# Designing a minibinder for a histidine triad protein

The target was a histidine triad (HIT) protein from Alteromonadales.

Target sequence: MTVVEQIVRREVDAVILYETDNVIAFLDHDPINLGHALICPKKPYHDFIDVPEDVMAEILLVARAIYRKIVKKYSSEGVSLLQNNGSFNELKHFHLHIFPRFNNDGFRWVSAEMGLQSMVKLQAEAIGLGDDGFV

Starting binder sequence: GREELKEIAIEVIREIMPDFPEDAADLFVEILDEDDLEYFKELYEYYKKNRSPSNFRMAFGLILFFMADAAEENPEFKELFEAYLQ

The two are predicted to dock like this:
């Protein structure tokens, strides 16, 4: 049983922002910035590709509503969305992060220092991702 | 424009909440800014593609979500909204 399932059952406390038949949204208790929320399917789909299309559409519709409320409440300079899959999904349950962003808020991408890629290298990288096999 | 978006928002409220008073709905859509009105258009387009009971409840709840915010900002709307919830 995942922690999200326990929150749906009210077995674990959470500050619930919104709840539908298939979706629950609640505040992250360890936020990147105040107002950081998690939007989850109620069923324990693990990864992005496991979530049924209709449930994902509900998740995104809820996310767009929360986005508008975040911008109004915090007067944020932006909003970031993030979703981890595979071994990086520590909850073992799909959860879409949404949180307000501010200049100098300390959240940033950290890269492996691959540097800028030439067009030739990018074209080579695309093999198997989006060439003639994608149709 | 804004007037067309208000008409769309009224249409979605009329379809999802047929018992919601017309004067309350008129006041509500005047409170919404243009970004919120655009969201109602998106919500209505989503709902029209699939009018399932689950999508109905989702649309109903999301409309209430925005009405609760409007009630916090506008005392006249708050009275109308709370009367409806009774």
């Amino acid at each position: 049983m995942t922690v999200v399932e326990q929150i749906v059952r009210r077995e674990v406390d959470a500050v619930i922002l919104y709840e539908t038949d298939n979706v629950i949204a609640f505040l992250d208790h360890d936020p990147i910035n105040l107002g950081h929320a998690l939007i989850c399917p109620k069923k324990p789909y693990h990864d992005f590709i496991d979530v049924p299309e209709d449930v994902m559409a509900e998740i995104l519709l809820v996310a767009r509503a929360i986005y508008r409320k975040i911008v109004k409440k915090y007067s944020s300079e932006g909003v970031s969305l993030l979703q981890n899959n595979g071994s990086f999904n520590e909850l073992k349950h799909f959860h879409l992060h949404i949180f307000p962003r501010f200049n100098n808020d300390g959240f940033r991408w950290v890269s492996a220092e691959m540097g800028l890629q030439s067009m030739v290298k990018l074209q080579a990288e695309a093999i198997g991702l989006g060439d003639d096999g994608f149709v | 424009g804004r007037e067309e978006l208000k008409e769309i928002a009224i249409e979605v409220i009329r379809e999802i909440m047929p018992d919601f008073p017309e004067d309350a709905a008129d006041l509500f859509v005047e409170i919404l800014d243009e970004d919120d009105l655009e969201y109602f258009k998106e919500l209505y387009e989503y709902y029209k593609k699939n009018r399932s009971p689950s999508n109905f409840r989702m649309a109903f709840g999301l409309i209430l979500f925005f009405m609760a915010d409007a009630a916090e900002e506008n005392p006249e709307f708050k009275e109308l909204f709370e009367a409806y919830l009774q």

All structures and binding outcomes described here came from prediction, and none was measured.

Step 1. With Val12Leu in the binder's first helix, predicted binding was weaker than for the starting design. The swap enlarged a hydrophobic side chain, but neither version could be placed reliably on the target, so no contact explained the loss. The starting design remained the template, the best design so far and the basis for the next swap.

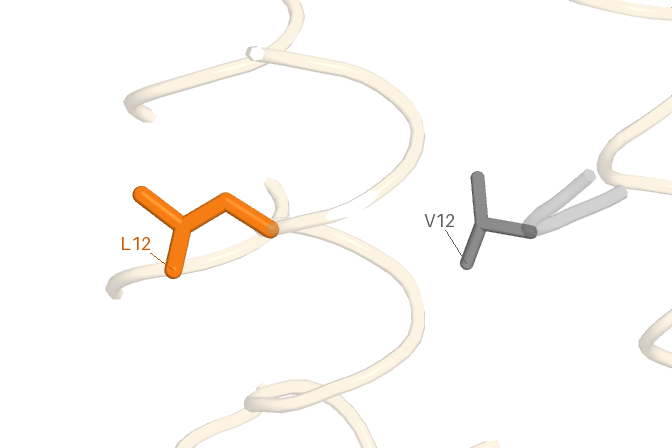
Val12Leu, with the old binder laid onto the new pose, the old side chain gray and the new one orange; target residues, blue in close-ups, are too distant to appear. Dashes in these pictures mark polar contacts in a single prediction; some don't hold up in repeat predictions, and the text doesn't count them.

Step 2. When Leu62Phe was made in the binder's fourth helix, predicted binding went down. An aromatic ring replaced a smaller, branched side chain, but with the binding geometry uncertain before and after, the cause remained open. The template kept its leucine.

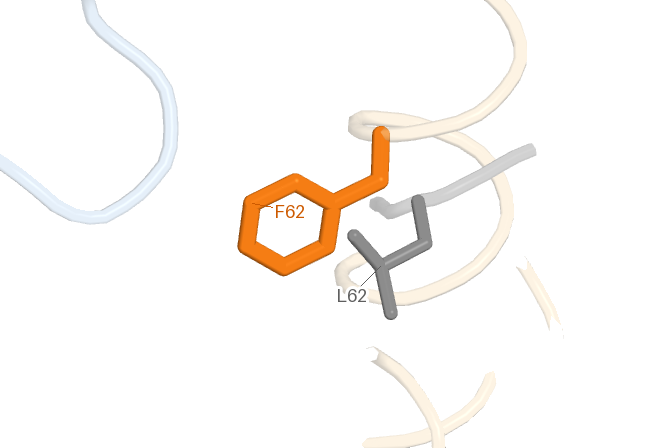
Leu62Phe, with the old binder laid onto the new pose and no target residue nearby.

Step 3. For Leu43Gln, in the binder's third helix, the computed result was a loss relative to the template. A polar amide replaced a hydrophobic group, and the binder still had no dependable position from which to read contacts. The swap was dropped.

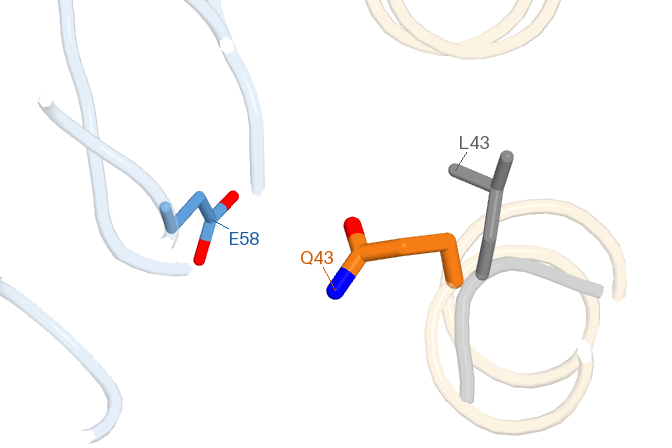
Leu43Gln and target Glu58, with the old binder laid onto the new pose.

Step 4. With Asp36Asn in the third helix, modelled binding was weaker than for the template. The swap removed a negative charge while nearly preserving shape. Both complexes were too uncertain to show why this mattered, and the aspartate stayed.

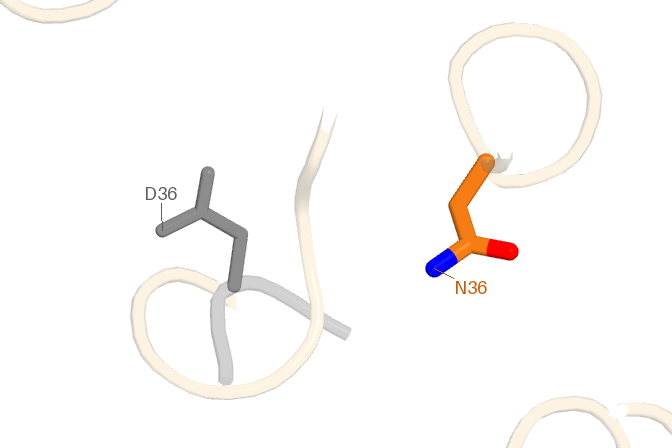
Asp36Asn, with the old binder laid onto the new pose and no target residue in range.

Step 5. When Glu42Tyr was made in the same helix, predicted binding stayed about level. Exchanging a carboxylate for an aromatic ring left the binder's placement unresolved, and the template was unchanged.

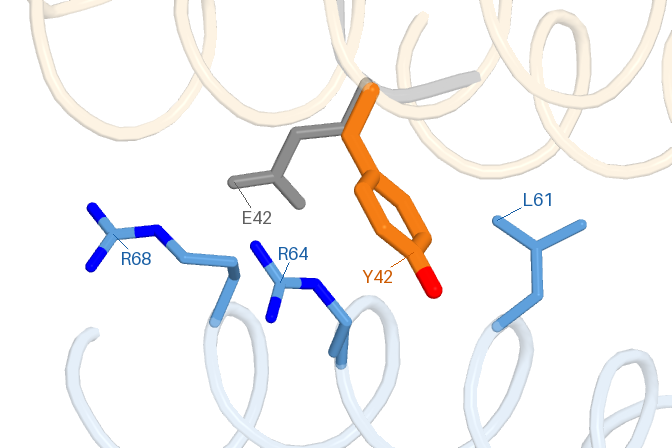
Glu42Tyr with target Leu61, Arg64 and Arg68.

Step 6. For Tyr44Ser, also in the third helix, the computed result was a gain over the template. The binder now took up a well-defined position, although its new serine made no consistent contact with the target. The benefit was presumably indirect: removing a bulky ring may have changed how the binder's helices settled together. This variant became the template.

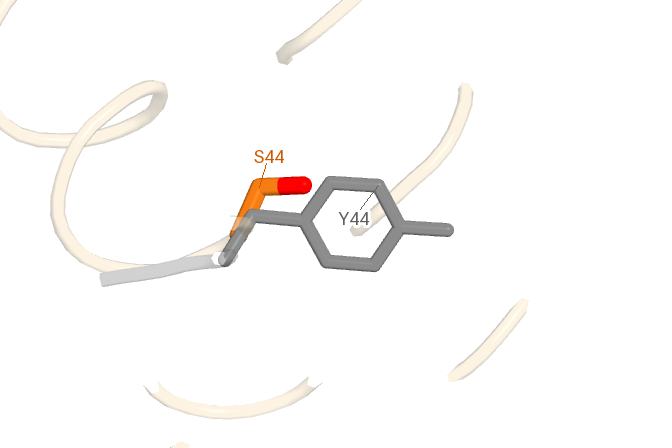
Tyr44Ser, with no target residue close enough to draw.

Step 7. With Tyr46Met in the third helix, predicted binding was far weaker than for the template. The binder's tyrosine had rested against Leu61 on a target helix, whereas the methionine variant had no reliable placement. A flexible chain may have been a poor substitute for the broad, rigid face of the ring. Tyrosine was retained.

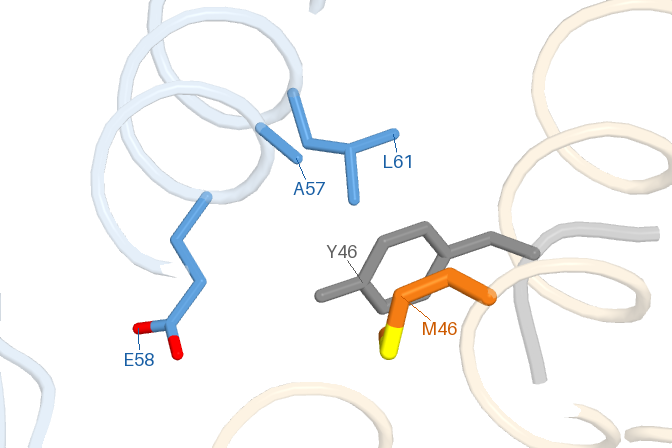
Tyr46Met with target Ala57, Glu58 and Leu61.

Step 8. When Met58Phe was made in the fourth helix, modelled binding fell. The methionine had nestled among target Thr20, Glu58, Leu61 and Val62, with a backbone hydrogen bond to target Tyr18. With phenylalanine the complex became uncertain, perhaps because a stiff ring could not follow this uneven surface as methionine did. The swap was discarded.

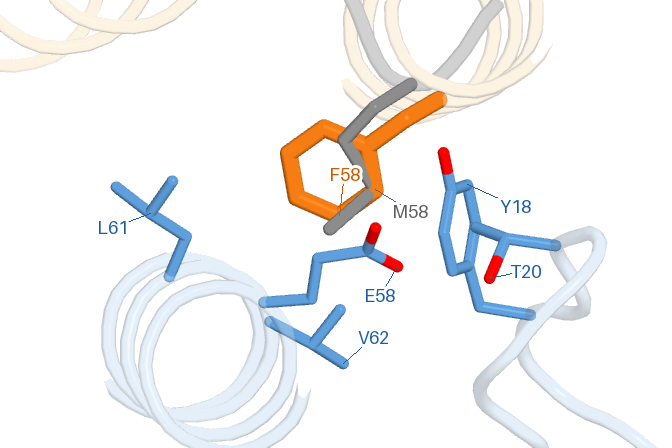
Met58Phe with target Tyr18, Thr20, Glu58, Leu61 and Val62.

Step 9. For Phe66Tyr, farther along the fourth helix, the predicted result was a large loss. The phenylalanine had lain against target Ala65, and adding a hydroxyl left the binder without a clear position. The cost of burying a polar group beside a nonpolar patch was one plausible cause. The template kept phenylalanine.

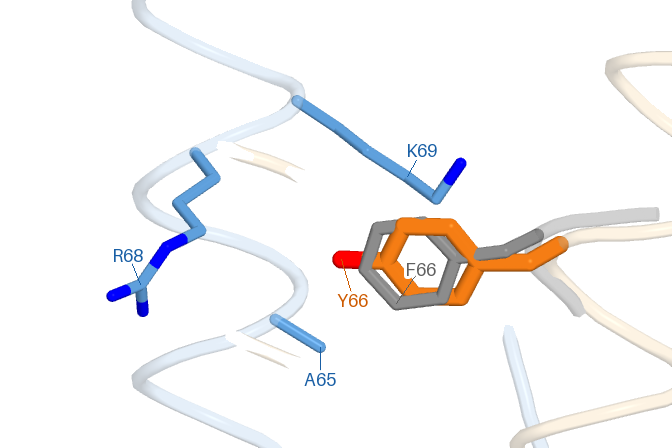
Phe66Tyr with target Ala65, Arg68 and Lys69.

Step 10. With Leu62Tyr in place, computed binding was far weaker than for the template. The binder's leucine had touched target Tyr18 and Leu61 and formed a backbone hydrogen bond to that Tyr18; the variant had no trustworthy arrangement. Since phenylalanine here had also fared worse in the starting design, the position probably lacked room for an aromatic ring. Leucine stayed.

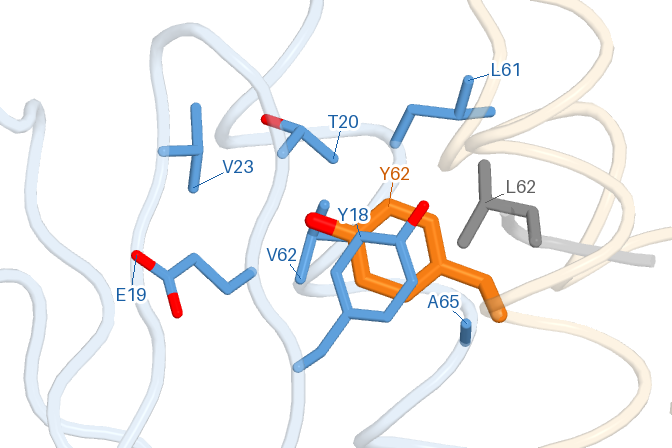
Leu62Tyr laid onto the earlier design's pose, among target residues including Tyr18, Leu61 and Val62.

Step 11. When Phe65Leu was made in the fourth helix, predicted binding held roughly steady. The ring had spanned target Tyr18, Ala65, Ile66 and Lys69, of which leucine reached only Lys69. Binder Phe66 also came to rest against that lysine, which may have offset the lost contacts. The swap was not carried forward.

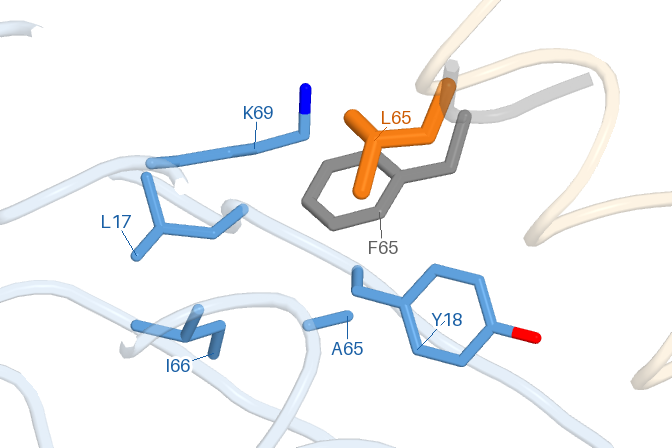
Phe65Leu with target Leu17, Tyr18, Ala65, Ile66 and Lys69.

Step 12. For Tyr46Leu, the modelled result was a large loss relative to the template. The ring that had covered target Leu61 was gone, and the binder's placement again became doubtful. As neither leucine nor methionine could stand in, hydrophobicity alone seemed insufficient, although the roles of ring and hydroxyl were not separated. Tyrosine was kept.

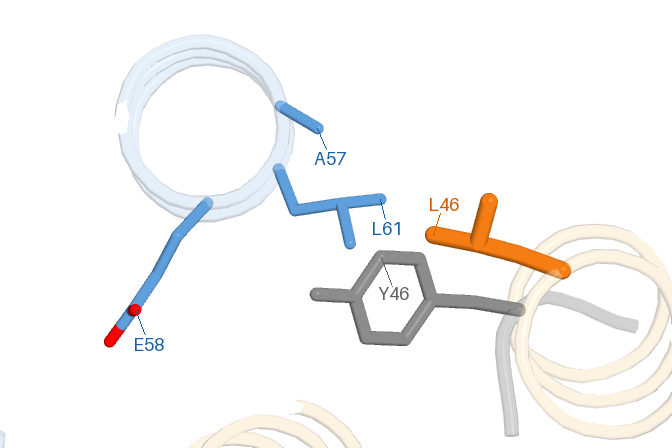
Tyr46Leu with target Ala57, Glu58 and Leu61.

Step 13. With Tyr39Asp in the third helix, predicted binding was far weaker. The tyrosine had lain along target Leu61, Arg64, Ala65 and Arg68 and hydrogen-bonded to the backbone of that Leu61. Aspartate gave no dependable complex, despite a charge complementary to the arginines. It was probably too short and polar to replace the ring's packing and reach, and the template stood.

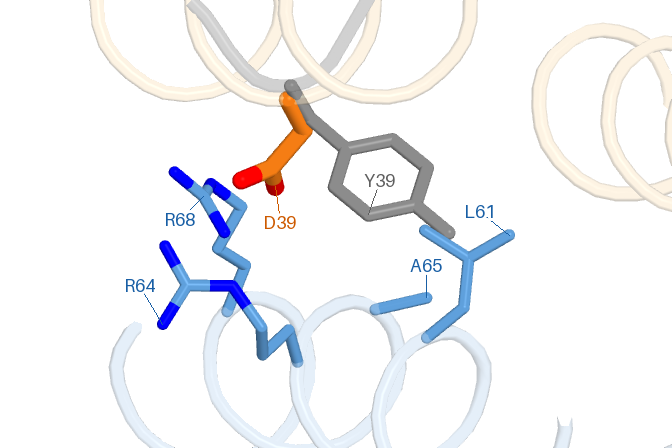
Tyr39Asp laid onto the earlier design's pose, with target Leu61, Arg64, Ala65 and Arg68.

Step 14. When Asp35Ser was made in the third helix, computed binding went up. The aspartate had engaged target Arg68 only through a backbone hydrogen bond. Serine preserved that bond and added another through its side chain, suggesting that a well-placed hydroxyl served better than a charge that formed no salt bridge to the target. The swap joined Tyr44Ser in the template.

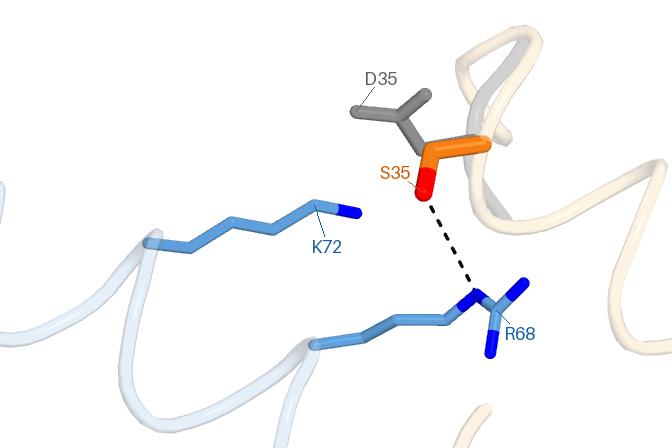
Asp35Ser with target Arg68 and Lys72.

Step 15. For Asp33Ala, in the binder loop before the third helix, the predicted result was a large loss. The aspartate had formed a salt bridge with target Lys72, which alanine could not make, and the binder's position became uncertain. That charge pair may have anchored this edge of the interface. Aspartate was retained.

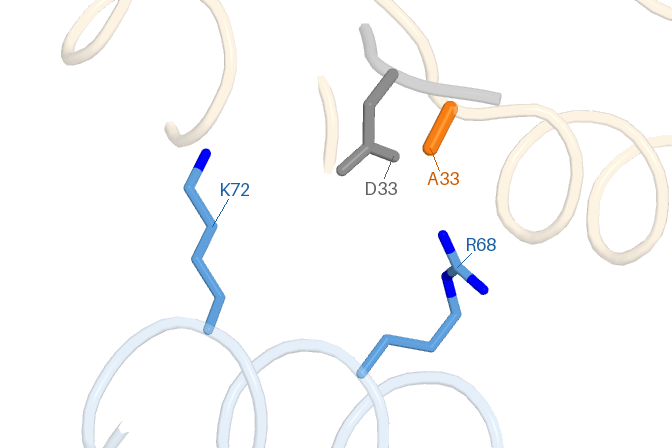
Asp33Ala with target Arg68 and Lys72.

Step 16. With Gly61Ala in the fourth helix, predicted binding was far stronger than for the template. Glycine had only grazed Tyr18 on a target strand, whereas alanine pressed against it. Elsewhere, binder Tyr46 reached target Ala57, binder Leu62 met target Val62, and binder Ser54 hydrogen-bonded to target Asn22. Binder Met58 and Leu62 lost their backbone hydrogen bonds to target Tyr18, and the methionine parted from target Thr20. The added methyl probably filled a gap and reseated the helix, which alanine may also have stabilized. The swap was kept.

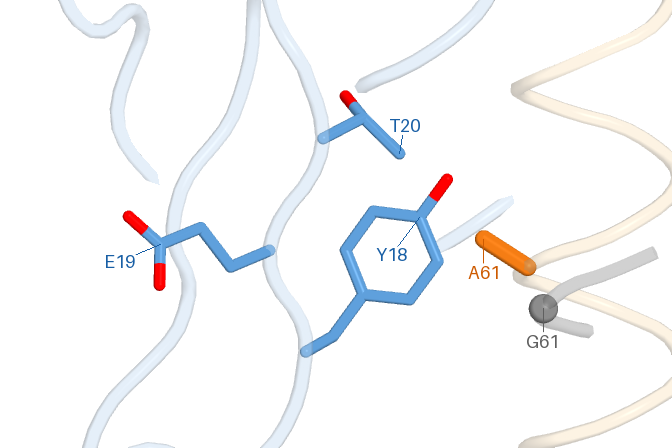
Gly61Ala with target Tyr18, Glu19 and Thr20.

The best design overall carried Asp35Ser, Tyr44Ser and Gly61Ala. Its interface was modelled with confidence, and its predicted binding was far stronger than at the start.

Final binder sequence: GREELKEIAIEVIREIMPDFPEDAADLFVEILDESDLEYFKELSEYYKKNRSPSNFRMAFALILFFMADAAEENPEFKELFEAYLQ

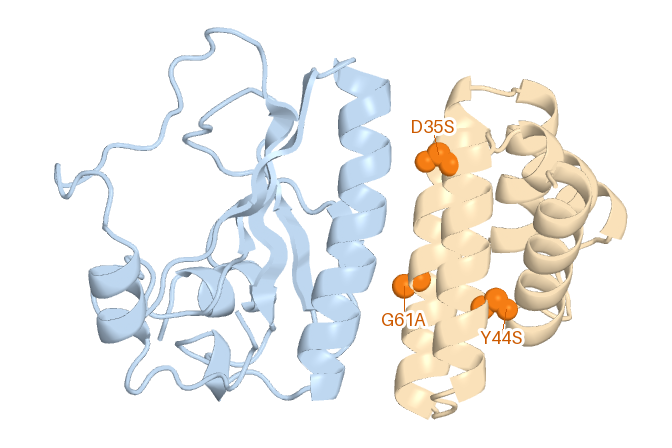
The final complex, with the target pale blue, the binder pale orange and the side chains that differ from the start as orange spheres.

The predictions favored a binder that covered target Tyr18 and the helical face around target Leu61 and Ala65 with closely fitted side chains. On the binder's third helix, this meant tyrosines at 39 and 46. On the fourth, it meant flexible methionine at 58, small alanine at 61, leucine at 62 and phenylalanine at 66, while 65 accepted phenylalanine or leucine. Serine was preferred to tyrosine at binder position 44, apparently for indirect reasons.

Around this core, the predictions favored polar partners for the target's basic residues, notably binder Asp33 for Lys72 and binder Ser35 for Arg68. The final model also held salt bridges from binder Asp36 to target Lys72, binder Glu42 to target Arg64 and Arg68, binder Asp69 to target Lys69, and binder Arg57 to target Asp21, although none of these was tested in a well-defined complex. The binder changes that the predictions most clearly disfavored were aromatic rings at 58 or 62, an added hydroxyl at 66, aliphatic replacements at 46, aspartate at 39 and removal of the carboxylate at 33.